# A helical minibinder on a four-helix bundle

The surface that the binder covers is a stretch of neighbouring helices on a four-helix bundle protein from a Candidatus Woesearchaeota archaeon. It mixes aromatic and aliphatic side chains with small polar residues and charged groups. The binder, 73 residues long, meets it with its first and third helices. All structures and outcomes here are computed predictions, and none comes from experiment.

Target sequence: MSRNYKNMEIFKLSYELSLEISRLLDRFPEKEKDNIISQMRRAATSIPLNIAEGSVKKSPREFLNFLSYAYGSAKEIDVLLSMSKDLNYITKGEYKLLFGKLDKLMAKLFGFMENIESRFEIKKKFFTKFRNEEK

Starting binder: SSEEEFREAVREAQEAISDEDIEALRRVLKRAKEEYKELKRDGDDSGSVDAFKGLIRFVEAMLDDLLRRERRK

The predicted pose of the binder on its target:
């Protein structure tokens, strides 16, 4: 039974990042309401919510699926932050700060997924024998 | 089950945030708090207690943020 500590850390980092992004978006031009603003809010809030949903799954495969959704949302934010910088909606300094936090989150999330996948491969060695006989 | 309740609460929270629906967020928050109390009383050890606690804090923050944005209109 892996402890919830690393899961809680990733959730807290993503939760804090989501709030920072939401406040940043208050300064974006109204014309982006149904474009960059909408996309970034959805992607930012999806990270902590997918981590939370995955954390109650008993299947490592299901947990990994939700973590991969969270990782995909983080990659979407990466693109949107770059676009926001290029459009001058945020400063270069603001971009560097937020990207640093996003990059840290993505690294921890990826490492957590890799750890779960490694444990799954160990059990998969035994299950692969039975699964191959079924198929 | 607590897993199904959590999954539905997460889905509803995401929709409410996307729609900027304050009342929907209030409903999600109320339901999440009720489920959290119930799980604590039942001594649930599946991790659902921590998950609901985290969801509640997140929804509270999003609701506060949305209410602040409404006042800026």
């Amino acid at each position: 039974m892996s402890r919830n500590y690393k899961n809680m850390e990733i959730f807290k980092l993503s939760y804090e990042l989501s709030l920072e992004i939401s406040r940043l978006l208050d300064r974006f031009p109204e014309k982006e309401k149904d474009n960059i603003i909408s996309q970034m809010r959805r992607a930012a809030t999806s990270i902590p919510l997918n981590i939370a949903e995955g954390s109650v799954k008993k299947s490592p495969r299901e947990f990994l699926n939700f973590l991969s959704y969270a990782y995909g949302s983080a990659k979407e934010i990466d693109v949107l932050l770059s676009m926001s910088k290029d459009l001058n909606y945020i400063t270069k300094g603001e971009y560097k700060l937020l990207f640093g936090k996003l990059d840290k989150l993505m690294a921890k999330l990826f490492g957590f997924m890799e750890n779960i996948e490694s444990r799954f491969e160990i059990k998969k060695k035994f299950f692969t024998k039975f699964r191959n006989e079924e198929k | 089950s607590s897993e199904e309740e959590f999954r539905e609460a997460v889905r509803e929270a995401q929709e409410a945030i996307s729609d900027e629906d304050i009342e929907a967020l209030r409903r999600v928050l109320k339901r999440a708090k009720e489920e959290y109390k119930e799980l604590k009383r039942d001594g649930d050890d599946s991790g659902s207690v921590d998950a609901f606690k985290g969801l509640i804090r997140f929804v509270e923050a999003m609701l506060d943020d949305l209410l602040r944005r409404e006042r800026r209109k």

Each mutant is made from, and compared with, the parent sequence, meaning the best design so far.

## 1. Position 65

With isoleucine in place of Asp65, the binder scores far above the parent sequence. The aspartate hydrogen-bonds to target Ser22 and forms a salt bridge with Arg41, but lies near the like charge of target Asp26. Isoleucine instead packs against target Leu19 and Arg23, while binder Glu20 takes up a salt bridge to Arg41. Trading repulsion for nonpolar contact probably explains the gain. Ile65 is carried forward.

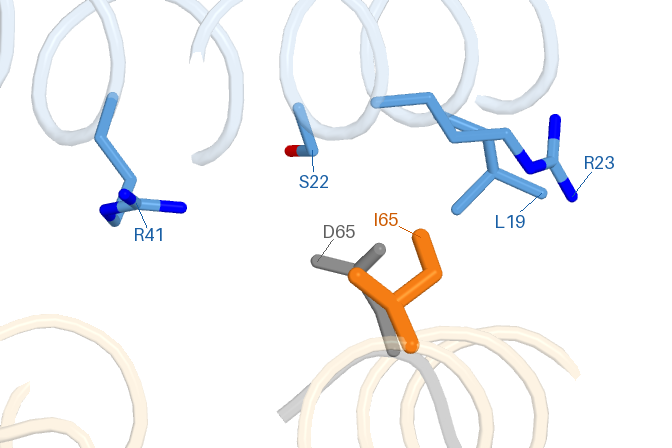
Isoleucine (orange, new) in place of Asp65 (gray, old), with target Leu19, Ser22, Arg23 and Arg41 in blue. Dashes in these pictures mark polar contacts in a single prediction; some don't hold up in repeat predictions, and the text doesn't count them.

## 2. Positions 7, 18 and 50

Tyrosine in place of Arg7, lysine in place of Ser18 and alanine in place of Asp50 together score far below the parent sequence. In the parent, these binder residues respectively lie against target Glu53, graze Arg42 and hydrogen-bond to Asn4. The mutant has no reliable predicted placement, and no single replacement can be blamed.

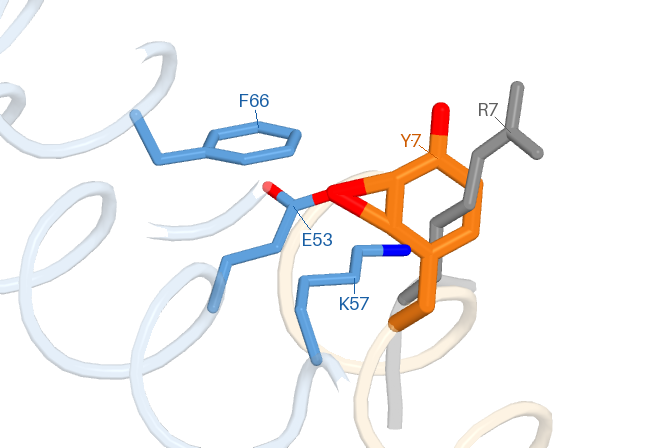
Tyrosine in place of Arg7, with target Glu53, Lys57 and Phe66.

## 3. Positions 57, 61 and 62

A mutant with valine in place of Arg57, methionine in place of Ala61 and glutamine in place of Met62 scores far below the parent sequence. The original residues, all on the third helix, cover target Tyr15, Leu19 and Ser22. Added bulk or polarity may disturb this patch, but the new complex is too uncertain to tell.

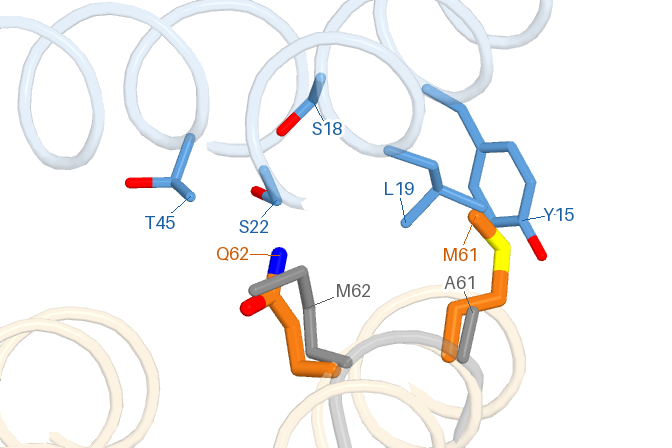
Methionine in place of Ala61 and glutamine in place of Met62, laid onto the parent's pose, with target Tyr15, Leu19 and Ser22.

## 4. Position 6

Asparagine in place of Phe6 scores far below the parent sequence. The ring, on the first helix, spans target Ala52, Glu53 and Val56, whereas asparagine reaches only Val56. A small polar group seems a poor substitute for that broad nonpolar face.

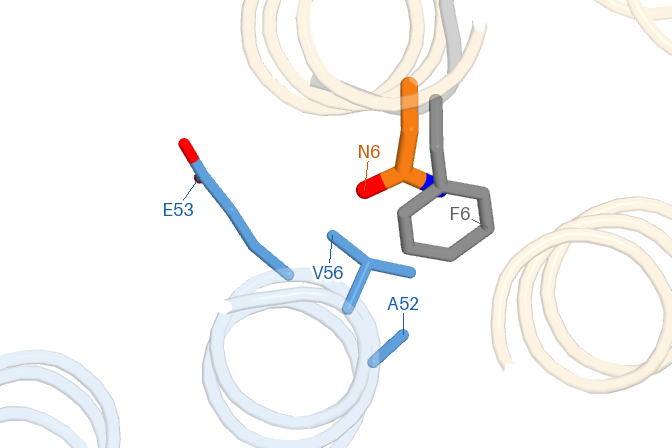
Asparagine in place of Phe6, with target Ala52, Glu53 and Val56.

## 5. Position 7

With lysine in place of Arg7, the mutant scores below the parent sequence. Both side chains rest on target Glu53, but the lysine also puts its positive charge near target Lys57. That repulsion may account for the loss.

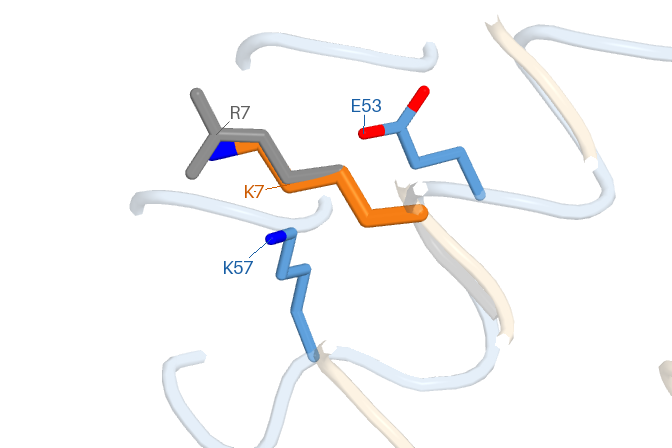
Lysine in place of Arg7, with target Glu53 and Lys57.

## 6. Position 3

Glutamine in place of Glu3 leaves the binder scoring far below the parent sequence. Glutamate packs against target Val56 and Lys57 and forms a salt bridge with the lysine. Glutamine still touches Val56 and hydrogen-bonds to its backbone, but loses Lys57. The attraction apparently outweighs the glutamate's closeness to target Glu62.

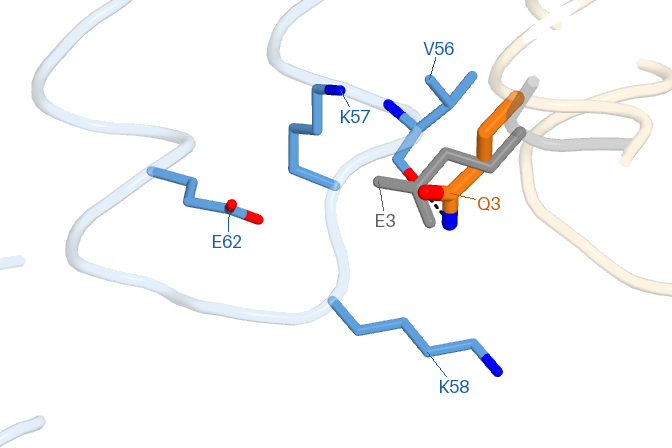
Glutamine in place of Glu3, with target Val56, Lys57, Lys58 and Glu62.

## 7. Positions 7, 14 and 58

Combining tyrosine in place of Arg7, leucine in place of Gln14 and threonine in place of Phe58 scores far below the parent sequence. Binder Arg7 and Gln14 normally touch target Glu53 and Leu49, respectively, while Phe58 nestles among target Tyr15, Ser18, Leu19, Thr45, Pro48 and Leu49. No dependable complex emerges. Losing the ring is a plausible cause, though it is not isolated here.

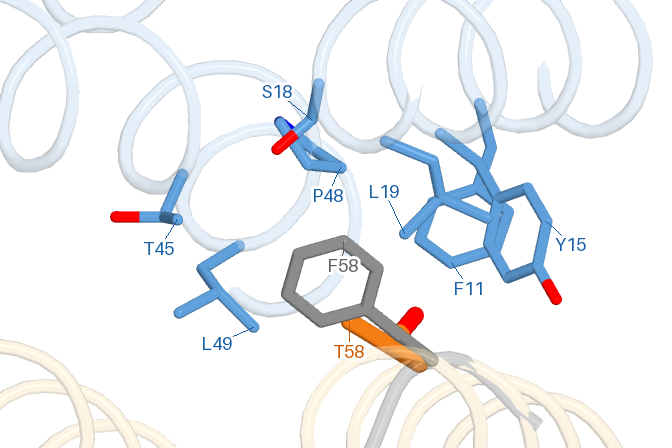
Threonine in place of Phe58, laid onto the parent's pose, with target Tyr15, Leu19, Thr45, Pro48 and Leu49.

## 8. Position 47

The mutant with asparagine in place of Gly47 scores far above the parent sequence. Glycine only brushes target Val56, and asparagine only brushes Asn4, Ser55 and Val56, so the contacts do not explain the gain. Removing a flexible glycine may steady the third helix. Asn47 is carried forward.

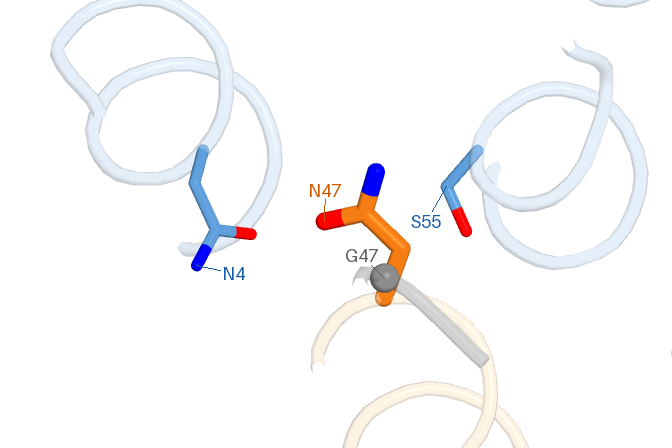
Asparagine in place of Gly47, with target Asn4 and Ser55.

## 9. Position 58

Asparagine in place of Phe58 scores far below the parent sequence. The binder adopts a different pose, in which the asparagine touches target Val79 and hydrogen-bonds to Ser82. This suggests that the ring, set between target Tyr15 and Leu49, anchors the original arrangement.

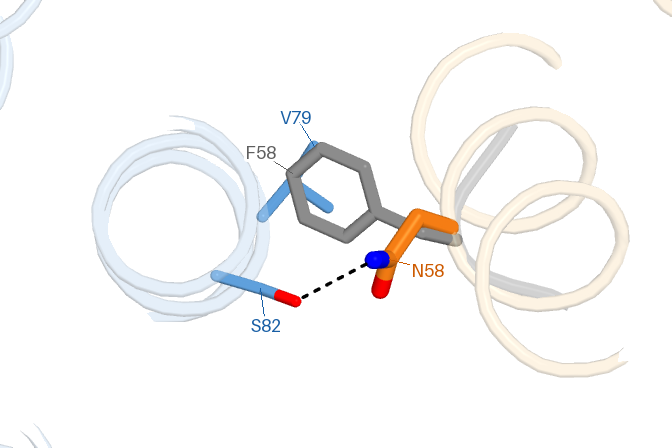
Asparagine in place of Phe58, with the old binder laid onto the new pose, beside target Val79 and Ser82.

## 10. Positions 18, 46 and 58

With leucine in place of Ser18, glutamate in place of Ser46 and tyrosine in place of Phe58, the binder scores above the parent sequence. Neither serine has a lasting partner. Leucine now lies against target Arg41 and Arg42, while the glutamate makes no stable contact. Tyrosine keeps most of the aromatic packing and adds a hydrogen bond to the target's Ser18. The credit cannot be divided, and all three replacements are carried forward.

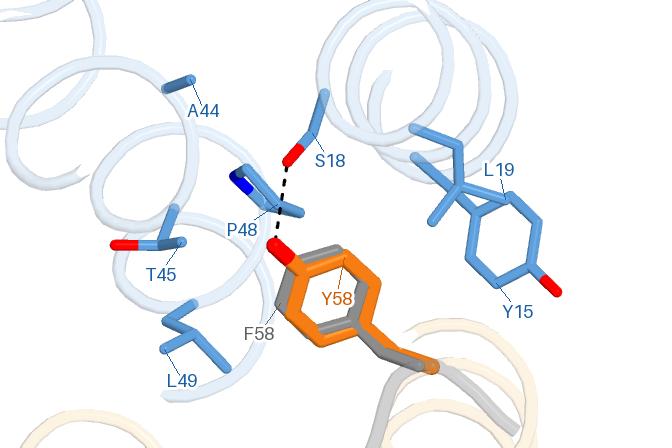
Tyrosine in place of Phe58, with target Tyr15, Ser18, Leu19, Pro48 and Leu49.

## 11. Position 58

Aspartate in place of Tyr58 scores far below the parent sequence, and the binder's placement becomes uncertain. Tyrosine both packs among target Tyr15, Leu19, Pro48 and Leu49 and bonds to target Ser18. A short carboxylate would probably leave this largely nonpolar site unfilled and be costly to bury.

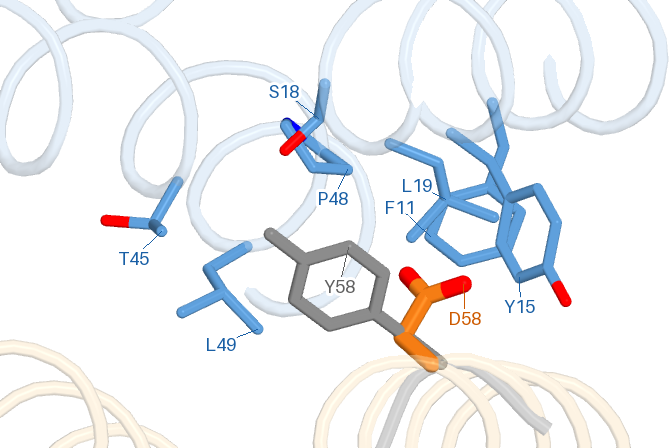
Aspartate in place of Tyr58, laid onto the parent's pose, with target Tyr15, Ser18, Leu19, Pro48 and Leu49.

## 12. Position 14

Arginine in place of Gln14 scores about level with the parent sequence. It gives up hydrogen bonds to target Thr45 and Ser46 but still packs on Leu49, and binder Ile17 gains contact with Thr45. Those bonds appear dispensable. Gln14 stays.

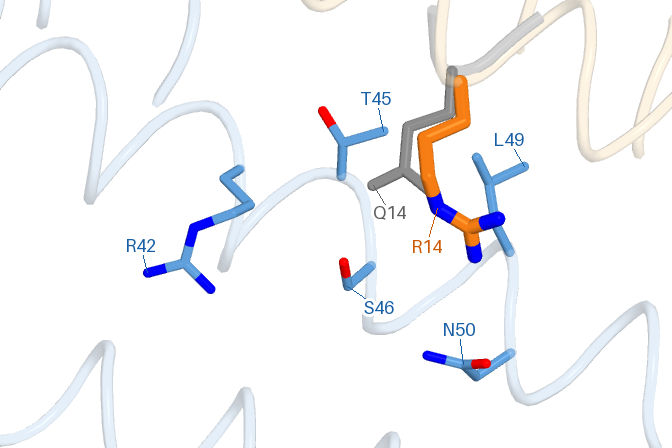
Arginine in place of Gln14, with target Thr45, Ser46 and Leu49.

## 13. Position 47

With leucine in place of Asn47, the mutant scores much the same as the parent sequence. Each side chain only skims target Ser55 and Val56. The earlier gain therefore seems to owe more to removing glycine than to the amide. Asn47 stays.

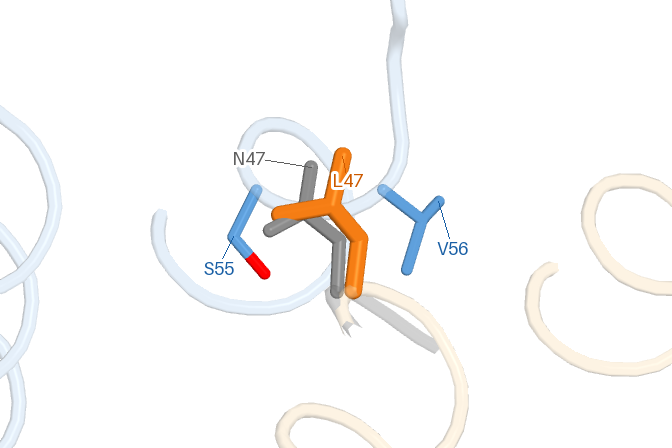
Leucine in place of Asn47, with target Ser55 and Val56.

## 14. Positions 6, 14 and 18

Valine in place of Phe6, aspartate in place of Gln14 and phenylalanine in place of Leu18 jointly score far below the parent sequence. Valine loses target Ala52 and Glu53, aspartate loses the bonds to Thr45 and Ser46, and phenylalanine keeps Arg42 but not Arg41. The shrunken contact at position 6 echoes mutant 4, although any of the three may contribute.

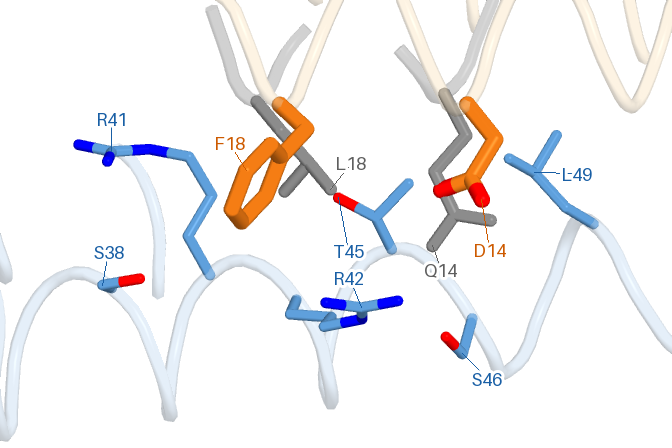
Aspartate in place of Gln14 and phenylalanine in place of Leu18, with target Arg41, Arg42, Thr45, Ser46 and Leu49.

## 15. Positions 10, 14 and 69

A binder with phenylalanine in place of Val10, histidine in place of Gln14 and methionine in place of Arg69 scores far below the parent sequence. Positions 10 and 14 still touch target Leu49, and histidine keeps the bond to Thr45 but not Ser46. Methionine rests on target Asp26 without arginine's salt bridge to it or hydrogen bond to the Ser22 backbone. Lost charge pairing is one possible cause, and crowding by the new ring at position 10 is another.

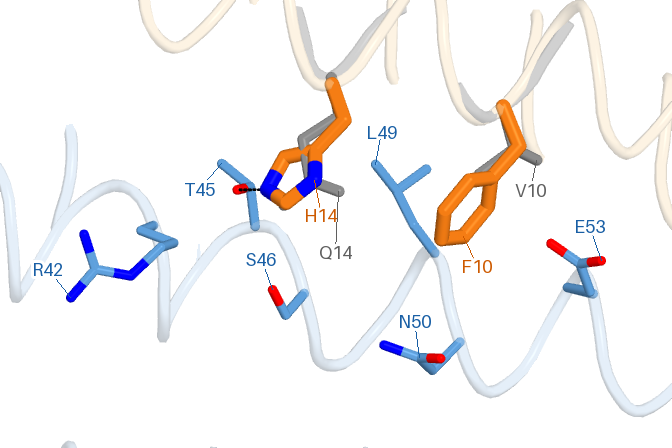
Histidine in place of Gln14 and phenylalanine in place of Val10, with target Thr45, Ser46, Leu49 and Glu53.

## 16. Positions 6, 48 and 55

Glutamine in place of Phe6, tryptophan in place of Ser48 and serine in place of Leu55 score far below the parent sequence. The binder shifts, and glutamine leaves target Ala52 and Val56 to lie against Glu53, Lys57 and Phe66, hydrogen-bonding to the lysine. Binder positions 48 and 55 touch the target only lightly, before and after. Losing the ring may loosen the pose, but the other replacements could also disturb the binder's fold.

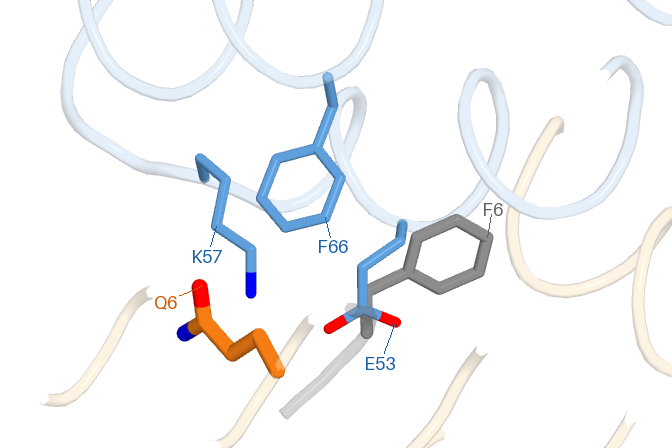
Glutamine in place of Phe6, with the old binder laid onto the new pose, beside target Glu53, Lys57 and Phe66.

## 17. Position 18

Asparagine in place of Leu18 scores on a par with the parent sequence. It keeps target Arg42 and releases Arg41, while binder Tyr58 takes over from Gln14 in hydrogen-bonding to target Thr45. Leucine's nonpolar contact thus seems inessential. Leu18 stays.

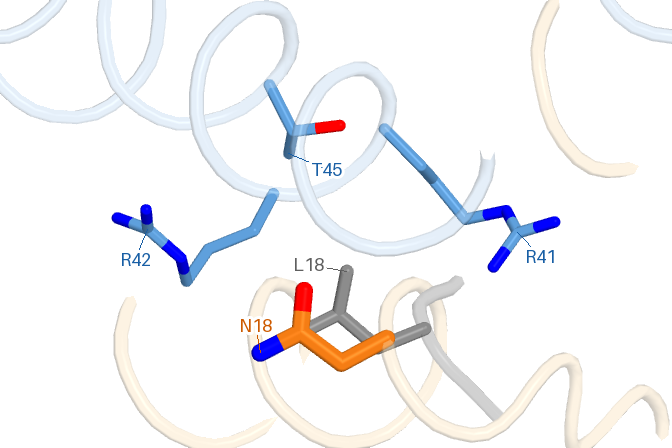
Asparagine in place of Leu18, with target Arg41, Arg42 and Thr45.

## 18. Position 51

With leucine in place of Ala51, the score falls far below that of the parent sequence. Both residues merely graze target Ser55 and Val56, yet binder Phe6 loses target Glu53, binder Leu18 loses target Arg41, and binder Arg7 nears the like charge of target Lys57. The larger side chain may push the first helix out of position.

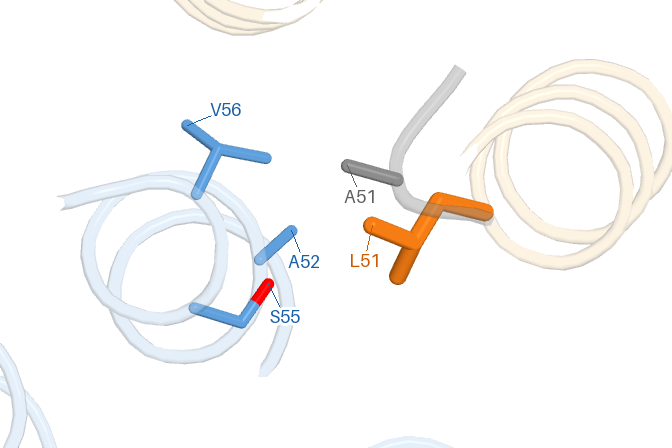
Leucine in place of Ala51, with target Ala52, Ser55 and Val56.

## 19. Positions 54, 57 and 61

Methionine in place of Gly54, tryptophan in place of Arg57 and serine in place of Ala61 together score below the parent sequence. Where glycine hardly reaches target Phe11, methionine packs on it and on Asn7, Met8 and Ala52. Tryptophan covers target Met8, Phe11 and Lys12 but loses the backbone hydrogen bond to Tyr15, a residue to which serine now bonds. Binder Tyr58 loses target Leu19, so the added contact may come at the expense of the central fit.

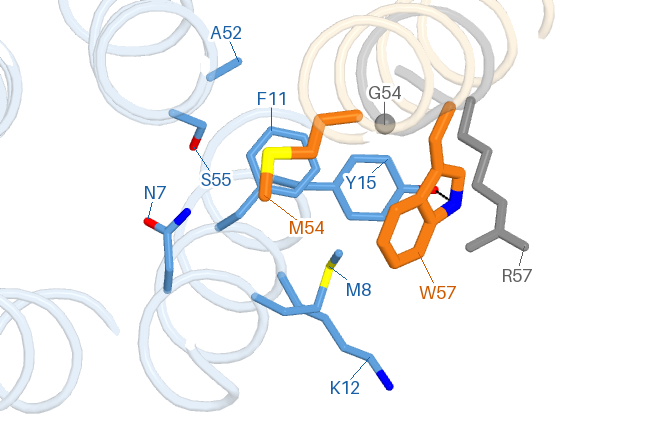
Methionine in place of Gly54 and tryptophan in place of Arg57, with target Asn7, Met8, Phe11, Lys12, Tyr15 and Ala52.

## What the target asks of a binder

The best design is mutant 10, which carries Leu18, Glu46, Asn47, Tyr58 and Ile65. It scores far above the starting binder, and its interface is predicted with confidence.

Final binder: SSEEEFREAVREAQEAILDEDIEALRRVLKRAKEEYKELKRDGDDENSVDAFKGLIRYVEAMLDILLRRERRK

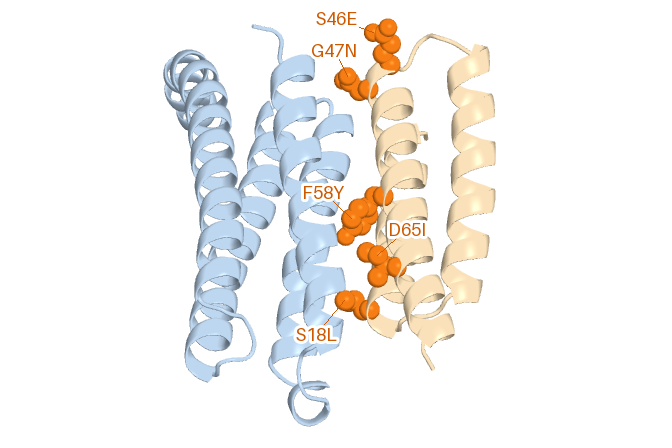
The final complex, with the target in pale blue, the binder in pale orange and side chains that differ from the start as orange spheres.

The predictions favor two aromatic anchors on the binder: phenylalanine at position 6, across target Ala52, Glu53 and Val56, and tyrosine or phenylalanine at 58, among target Tyr15, Pro48 and Leu49. They also favor isoleucine over aspartate at 65, beside target Leu19.

Around these, the preferred binder residues are glutamate at 3, near target Lys57, and arginine over lysine at 7, against target Glu53. Binder Glu20 pairs with target Arg41, and binder Arg69 and Arg72 with target Asp26, though none is tested alone. Binder positions 14, 18 and 47 tolerate some variety.

The predictions argue against small or polar substitutes for either ring, glycine at 47 and added bulk at 51.